# A nanobody against a DUF2087 protein, one mutation site at a time

The surface this nanobody covers is mostly helical, bordered by loops, a little strand and the target's N-terminus. It mixes hydrophobic side chains with polar and charged ones. The target is a DUF2087 domain-containing protein from Lactobacillus amylovorus.

Target sequence: MNIDNFFKNGKLIVIPRKKKAKEELFHILASKFQYDKSYNEKEVNNILVKTYDDYALLRRYLVDTGYLKRDLYGKHYWRIKKSK

Starting nanobody: QVQLQESGGGLVQSGGSLRLSCAASRNILSLILIGWYRQAPGNQRELVASIDSEGSILYVDSVKGRFTISRDIAENTVYLQMNSLNPEDTAVYYCKGFEALYNNLLYYWGKGTQVTVSS

Co-folded model of the target and the binder:
């Protein structure tokens, strides 16, 4: 699935509903984060807001899909390597 | 601007193998992600595999176990090793690169290379 239609001027205008397009999108978004680095929530938000105004929605998706991990209180985020 | 050029396509029998190359005009680590896409006649262009600057890889289900994406950073090249090819893999294969520049996510397409798998 080609996701270019969900972007305008480098910004995401709508989150794809289909699984394949979502998987592609979230790999692209995860690629903005380094491994072996701790981020606080403001830093994560600042990275994601460059792509989509509802950065909290993107952040939740990245955690739910397993690209990011967070501690219990949401103070620290890490990019994690997904297993097959 | 980044220029991407694919090579390595051709005609191969079912069960055969091909290796595609995507040469970039500058350092591939400056691209946050590079992917291979394909377009069969009458279909939309679809993702096949992608690799990001940290080495994270995504494959679509239809190619898992058969295709391997890799890169040679010194040569500014991303590869797609395609094994156990079948006629349904017949398509034009495209390289696509993503760059995070300022507040924008920019992307660049290559011109494509034809892969034809005969039965």
């Amino acid at each position: 699935m080609n996701i270019d239609n969900f972007f305008k001027n480098g910004k995401l205008i709508v989150i794809p509903r289909k699984k394949k397009a979502k998987e592609e999108l979230f790999h692209i978004l995860a690629s903005k984060f380094q491994y072996d680095k701790s981020y606080n929530e403001k830093e994560v938000n600042n990275i994601l807001v460059k792509t989509y105004d509802d950065y909290a929605l993107l952040r939740r998706y990245l955690v739910d899909t397993g690209y990011l991990k967070r501690d219990l209180y949401g103070k620290h985020y890490w990019r994690i390597k997904k297993s097959k | 601007q980044v220029q991407l050029q694919e090579s390595g396509g051709g005609l191969v029998q079912s069960g055969g193998s091909l290796r595609l190359s995507c040469a970039a005009s500058r350092n591939i680590l400056s691209l946050i992600l590079i992917g291979w896409y394909r377009q069969a006649p009458g279909n939309q262009r679809e993702l096949v595999a992608s690799i990001d600057s940290e080495g994270s890889i995504l494959y679509v289900d239809s190619v898992k176990g058969r295709f391997t994406i890799s890169r040679d950073i010194a040569e500014n090249t991303v590869y797609l090793q395609m094994n156990s090819l079948n006629p349904e893999d017949t398509a034009v294969y495209y390289c696509k690169g993503f760059e995070a520049l300022y507040n924008n996510l920019l992307y660049y397409w290559g011109k494509g290379t034809q892969v034809t798998v005969s039965s």

Residues are numbered sequentially along each chain, without an antibody numbering scheme. All structures and outcomes here come from comparing predicted complexes, and none is measured. Each step mutates the baseline, meaning the best design so far.

At the start, the nanobody's CDR1 and CDR2 loops lie against the target helix carrying His27, Ile28 and Ser31. CDR3 reaches Ile28 too, along with the target's Asp4, Phe7 and Gly10, while framework residues meet its Asn2, Asp4 and Glu24.

## The helix face around the target's His27

The first step puts isoleucine in place of Leu58, in CDR2, and this variant is predicted to bind less favorably than the baseline. Either side chain rests against the target's His27, so the contacts do not explain the loss. Isoleucine branches closer to the backbone and may fit less comfortably. Leu58 stays.

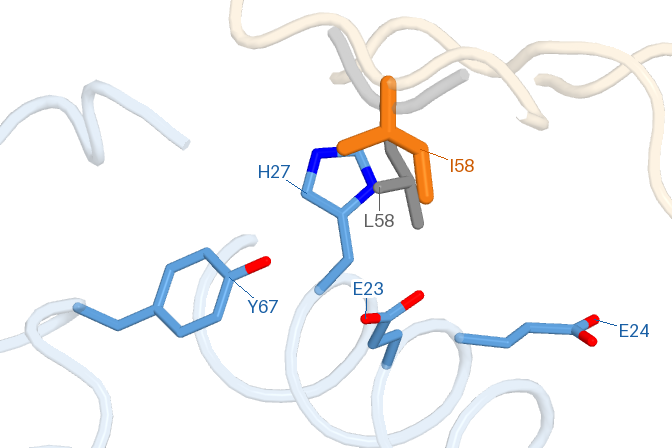
Isoleucine (orange) in place of Leu58 (gray), with the target's Glu23, Glu24, His27 and Tyr67 in blue. These views use one predicted model apiece and draw its polar contacts as dashes; only those that persist from model to model count as bonds in the text.

Valine in place of Ser56, also in CDR2, is predicted to destabilize the complex severely. The serine hydrogen-bonds to the target's His27 through both side chain and backbone, whereas the valine variant cannot be placed reliably on the target. Valine is bulkier and has no hydroxyl, which plausibly disrupts that polar arrangement. The serine is kept.

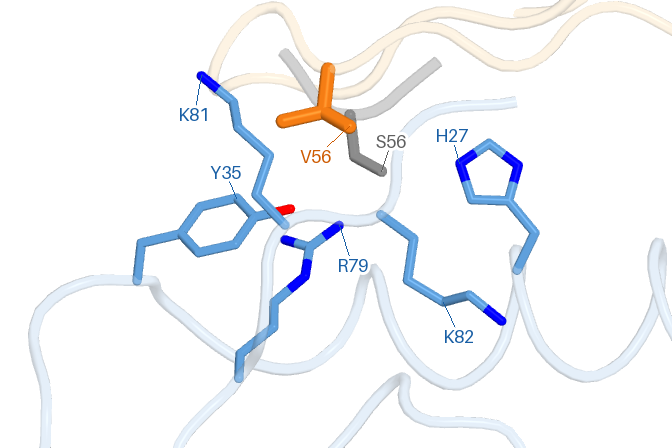
Valine in place of Ser56, with the target's His27, Tyr35 and Arg79.

Carrying phenylalanine in place of Leu33 (CDR1) and isoleucine in place of Asn104 (CDR3), the binder is expected to attach much less firmly. Leu33 lies against the target's His27, Ile28 and Ser31, while Asn104 only grazes its Asn9 and Gly10. The model finds no convincing arrangement for the variant. Crowding at position 33 is plausible, but the mutations cannot be separated, and both are dropped.

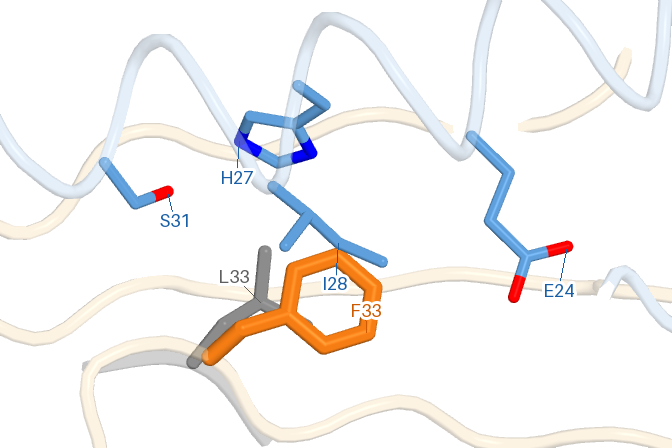
Phenylalanine in place of Leu33, with the target's His27, Ile28 and Ser31.

## CDR2, from the target's Tyr35 loop to its helix

With tyrosine in place of Glu54, the simulated complex is more favorable than the baseline. The glutamate leans on the target's Gln34 and Tyr35, and the tyrosine extends that contact to Phe33. A broad, uncharged ring probably suits this partly aromatic loop better than a carboxylate does. Elsewhere, the binder's Leu58 gains contact with the target's Glu23, and its Leu33 loses contact with the target's Ser31. Tyr54 joins the baseline.

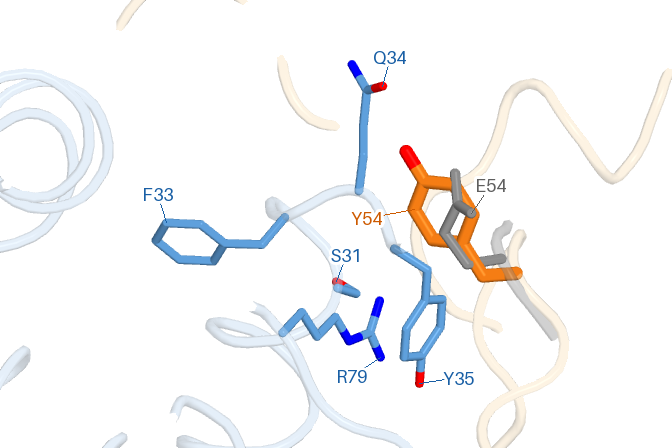
Tyrosine in place of Glu54, with the target's Phe33, Gln34 and Tyr35.

The next step combines phenylalanine in place of Leu58 with tyrosine in place of Asn104, and the predicted outcome is a far less stable complex. Leu58 sits against the target's Glu23 and His27, and Asn104 is at the fringe. Without a trustworthy structure for the variant, we cannot tell which added ring causes trouble. Neither is kept.

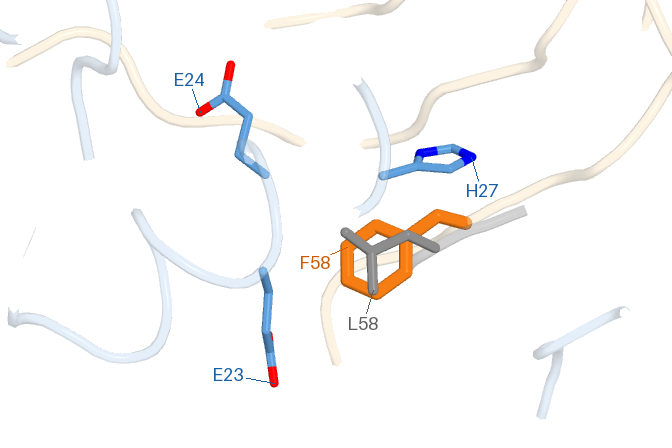
Phenylalanine in place of Leu58, with the target's Glu23, Glu24 and His27.

Given histidine in place of Ile57, the binder is predicted to hold the target less firmly. Both versions of this CDR2 residue merely brush the target's His27, so the contacts offer no explanation. The cost may lie within the nanobody's own structure. Ile57 remains.

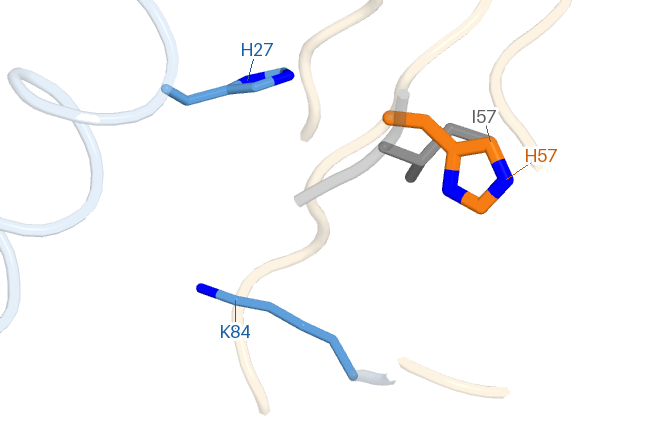
Histidine in place of Ile57, with the target's His27 and Lys84.

A variant with leucine in place of Ile51 and glutamate in place of Leu58 is computed to bind far less favorably. Ile51, in CDR2, has little contact with the target, while Leu58 lies on the target's Glu23 and His27. No dependable binding geometry emerges. A new negative charge near the target's Glu23 and Glu24 could be repelled, although position 51 may contribute too. The baseline stands.

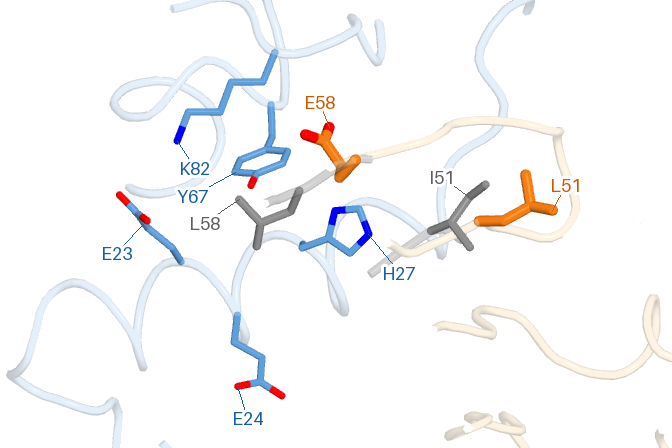
Glutamate in place of Leu58 and leucine in place of Ile51, with the target's Glu23, Glu24 and His27.

## The CDR loops and the target's lysines

Phenylalanine in place of Asn104, as a single mutation, destabilizes the modelled complex. The asparagine hardly reaches the target, whereas the ring settles against the target's Gly10 and Lys11. The binder's Asp52 also gains a hydrogen bond to the target's Ser31. These gains do not explain the result, which shows that more contact need not make a better design. The mutation is discarded.

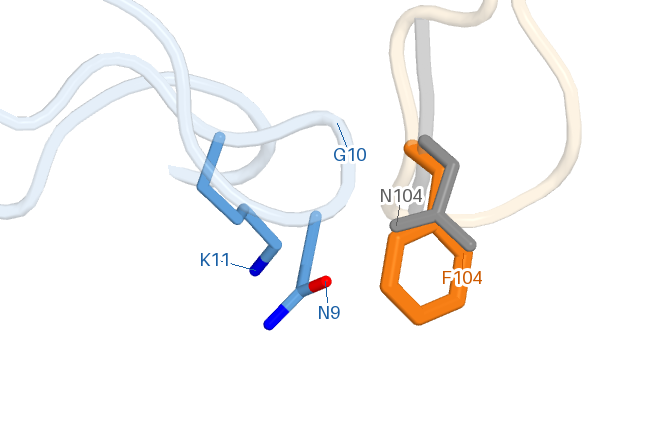
Phenylalanine in place of Asn104, with the target's Asn9, Gly10 and Lys11.

With glycine in place of Tyr54 and aspartate in place of Asn103, the binder is expected to attach less firmly. Glycine gives up the ring's contacts with the target's Phe33, Gln34 and Tyr35, and makes a backbone hydrogen bond to its Lys81. In CDR3, Asp103 turns a glancing contact with the target's Lys50 into a salt bridge, while the binder's Ser56 loses a hydrogen bond to the target's His27. The losses may outweigh the gains, but neither mutation is tested alone. Both are set aside.

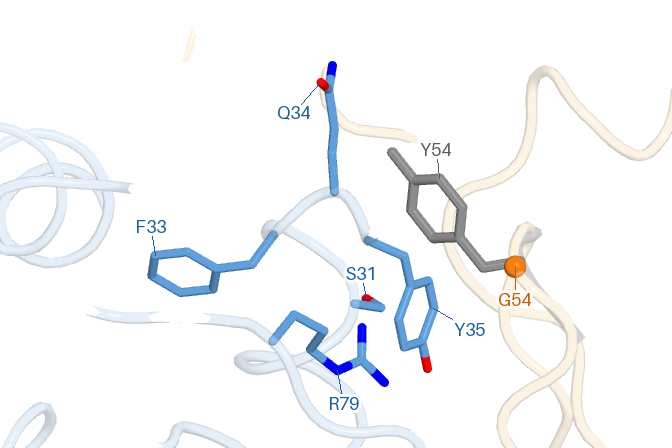
Glycine in place of Tyr54, with the target's Phe33, Gln34 and Tyr35.

Leucine in place of Ile32, together with glycine in place of Asn104, gives more favorable predicted binding than the baseline. In CDR1, Ile32 by now only skims the helix, whereas leucine nestles against the target's Ser31 and Lys32, perhaps because it branches farther from the backbone. Gly104 remains marginal, and the binder's Leu105 loses contact with the target's Ile28. This step cannot apportion the credit, and both mutations are carried forward.

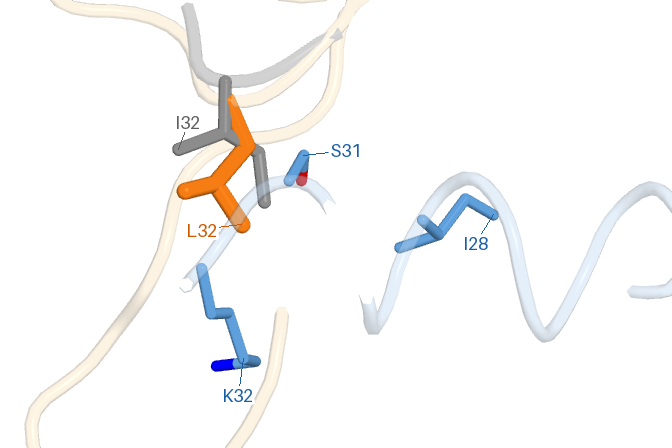
Leucine in place of Ile32, with the target's Ile28, Ser31 and Lys32.

The computed effect of glutamate in place of Ala100, in CDR3, is to stabilize the complex. Alanine scarcely reaches the target's Lys32. Glutamate forms salt bridges with that lysine and with the target's Lys50, and also lies along the Lys50 side chain. Its length and negative charge appear well matched to this positive patch. Glu100 enters the baseline.

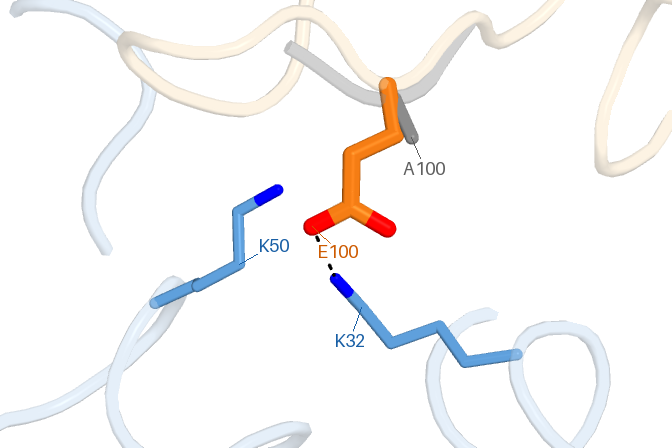
Glutamate in place of Ala100, with the target's Lys32 and Lys50.

Carrying isoleucine in place of Tyr102, the binder is predicted to attach about as firmly as before. This CDR3 tyrosine only grazes the target's Lys50, and isoleucine makes no lasting contact, so there seems to be little to lose. The baseline keeps Tyr102.

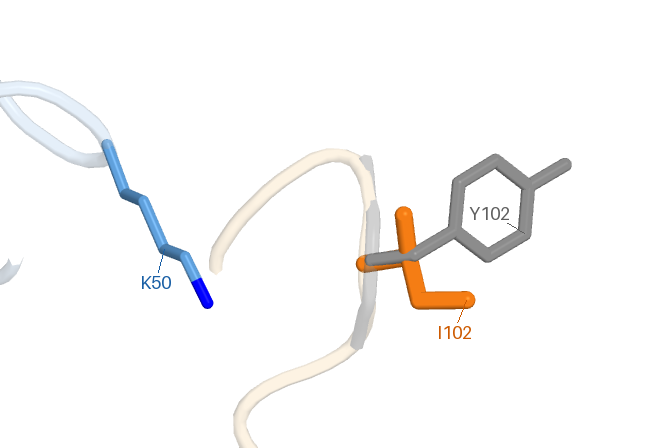
Isoleucine in place of Tyr102, with the target's Lys50.

## The central helix and its margins

With alanine in place of Ser50, in CDR2, and phenylalanine in place of Leu58, modelled binding is far less favorable. Alanine cannot make the serine's hydrogen bond to the target's His27. Phe58 still touches His27 but trades the target's Glu23 for its Lys84. The binder's Ser56 also lets go of His27 and bonds to the target's Tyr35, and framework Arg45 loses a backbone hydrogen bond to the target's Asn2. The polar network around His27 seems to unravel, though either mutation could be responsible. Both are rejected.

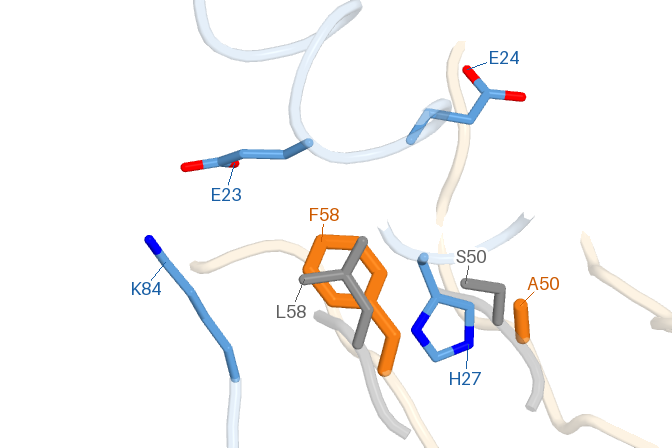
Phenylalanine in place of Leu58 and alanine in place of Ser50, with the target's Glu23, His27 and Lys84.

Tryptophan in place of Leu33 is predicted to destabilize the complex greatly. It keeps leucine's contacts with the target's His27 and Ile28, reaches Glu24 and adds a hydrogen bond to His27. However, the backbone pairing between the binder's Arg45 and the target's Asn2 is lost. The large ring may be levering the proteins out of alignment. Leu33 stays.

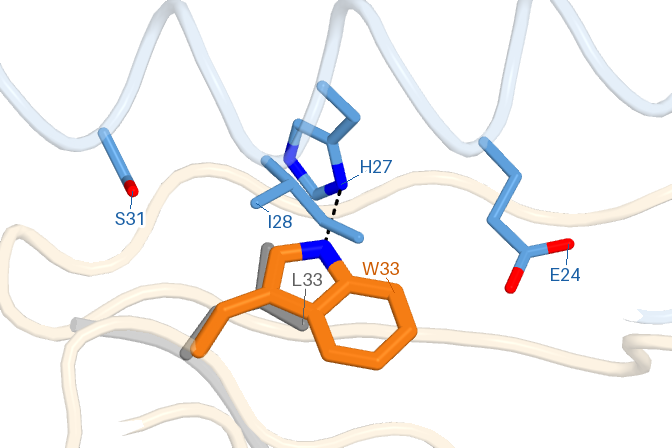
Tryptophan in place of Leu33, with the target's Glu24, His27 and Ile28.

With asparagine in place of Gly104, restoring the starting residue, the binder is expected to hold on about equally firmly. Glycine only brushes the target's Gly10, while asparagine hydrogen-bonds to its Lys11. The binder's Asn103 gains contacts with the target's Lys11 and Lys50, and its Leu32 loses touch with the target's Ser31. The tie suggests that Leu32 supplied most of the earlier joint improvement, although the baseline has since changed. Gly104 is retained.

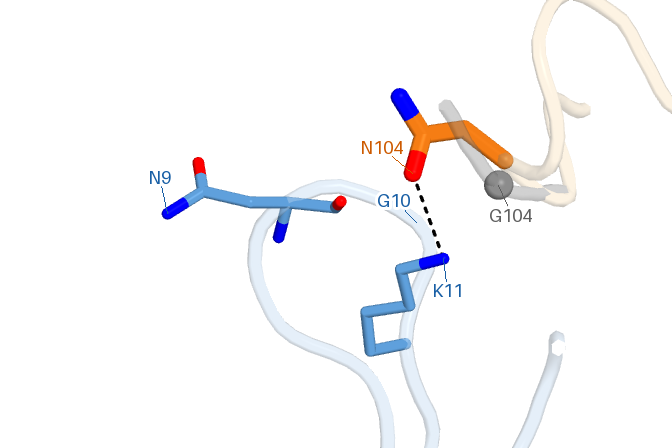
Asparagine in place of Gly104, with the target's Asn9, Gly10 and Lys11.

The variant with glutamate in place of Asp52, in CDR2, and glutamine in place of Glu100 is predicted to bind far less favorably. Glu52 preserves the salt bridge to the target's Arg79 and the contact with Ser31, and also reaches His27. Gln100 exchanges the lysine salt bridges for a hydrogen bond to the target's Lys32. The binder's Leu32 and Ser56 lose contacts with the target's Ser31 and Arg79, respectively. Removing the charge at position 100 is a likely cost, but the longer residue at 52 may share the blame. Neither is adopted.

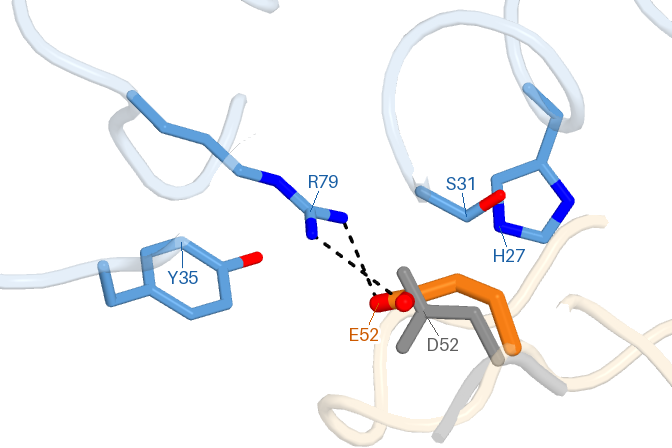
Glutamate in place of Asp52, with the target's His27, Ser31 and Arg79.

Phenylalanine in place of Leu58, this time alone, sharply destabilizes the predicted complex. Like leucine, it rests on the target's Glu23 and His27, so the contacts do not reveal why. A rigid ring may simply fit poorly here. This mutation could by itself account for the poor showing of the earlier pairs that contain it. Leu58 is kept.

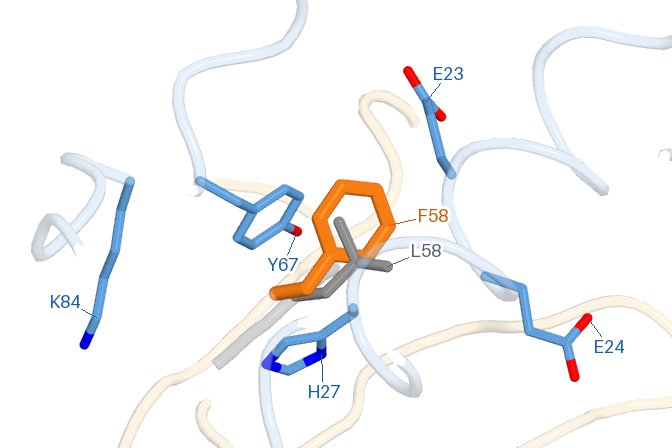
Phenylalanine in place of Leu58, with the target's Glu23, His27 and Tyr67.

Carrying phenylalanine in place of Leu33 and glutamate in place of Leu58, the binder is expected to attach far less firmly. Phe33 keeps contact with the target's His27 and Ile28. Glu58 stays on His27 but leaves the target's Glu23, hydrogen-bonding to its Tyr67 and forming a salt bridge with its Lys84. The binder's Leu32 and Phe98 gain contacts with the target's Ser31 and Ile3, respectively. Meanwhile, backbone hydrogen bonds break from the binder's Arg45 to the target's Asn2, and from its Ser56 to the target's His27. The binder appears to shift, though neither mutation can be singled out. Both are dropped.

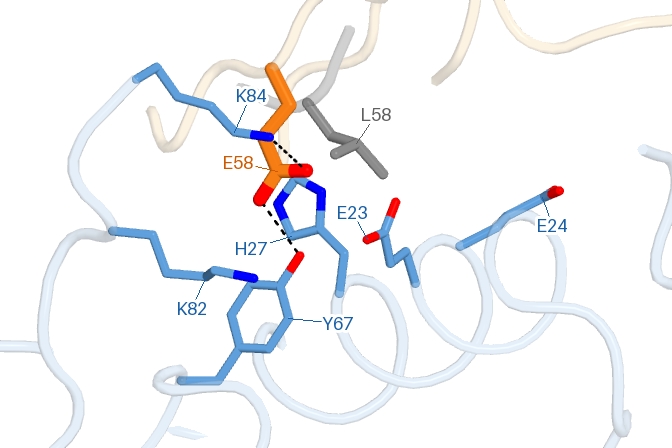
Glutamate in place of Leu58, with the target's His27, Tyr67 and Lys84.

With histidine in place of Tyr54, computed binding is about as favorable as the baseline's. The smaller ring still lies against the target's Gln34 and Tyr35 but no longer reaches Phe33. That contact therefore seems dispensable, and tyrosine's advantage over glutamate may come from having a ring or from shedding the negative charge. Tyr54 stays.

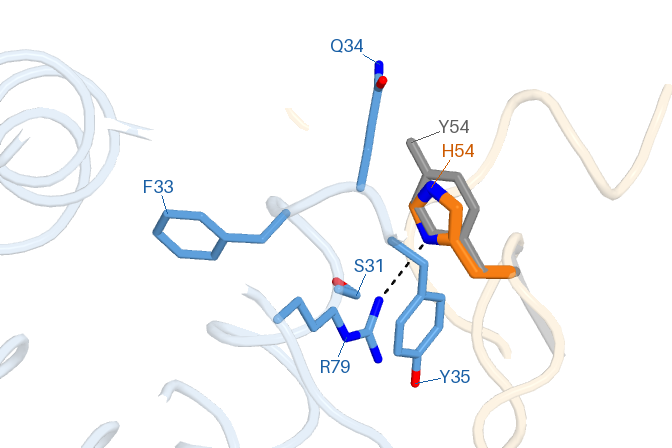
Histidine in place of Tyr54, with the target's Phe33, Gln34 and Tyr35.

## The whole interface

The best design carries leucine in place of Ile32, tyrosine in place of Glu54, glutamate in place of Ala100 and glycine in place of Asn104. It is predicted to bind far more favorably than the starting nanobody, and its interface is modelled with confidence.

Final nanobody: QVQLQESGGGLVQSGGSLRLSCAASRNILSLLLIGWYRQAPGNQRELVASIDSYGSILYVDSVKGRFTISRDIAENTVYLQMNSLNPEDTAVYYCKGFEELYNGLLYYWGKGTQVTVSS

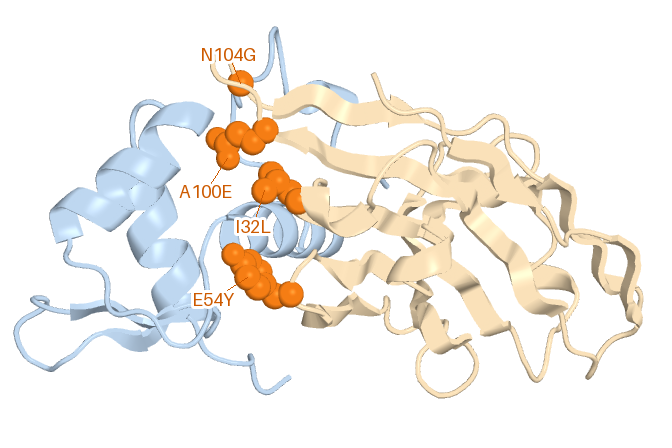
The final complex, with the target in pale blue, the binder in pale orange and the side chains that differ from the start as orange spheres.

## What this target wants from a binder

Around the target's His27 and Ile28, the predictions favor modest side chains: leucines at binder positions 33 and 58, and hydrogen-bonding serines at 50 and 56. The evidence for Ser50 comes only from a paired mutation.

At the margins, they favor a ring at binder position 54, tyrosine or histidine, against the target's Gln34 and Tyr35, and glutamate at 100 to meet the target's Lys32 and Lys50. Leucine at 32 probably helps, and Asp52 is worth keeping opposite the target's Arg79. Position 102 accepts tyrosine or isoleucine, and 104 accepts glycine or asparagine.

The binder's Tyr37, Arg45, Leu47, Lys96, Phe98, Leu105, Tyr107 and Trp109 also carry the modelled interface, covering the target's N-terminal region, Glu24 and Ile28. They are never mutated, so their preferences are untested.

The predictions argue against tryptophan at 33, valine at 56, histidine at 57, isoleucine or phenylalanine at 58, and phenylalanine at 104. Phenylalanine at 33 and glutamate at 58 also fare badly, though only in combinations. Above all, they favor leaving the hydrogen bonds to the target's His27 and Asn2 intact, since variants that gain new contacts while losing these are consistently predicted to bind more weakly.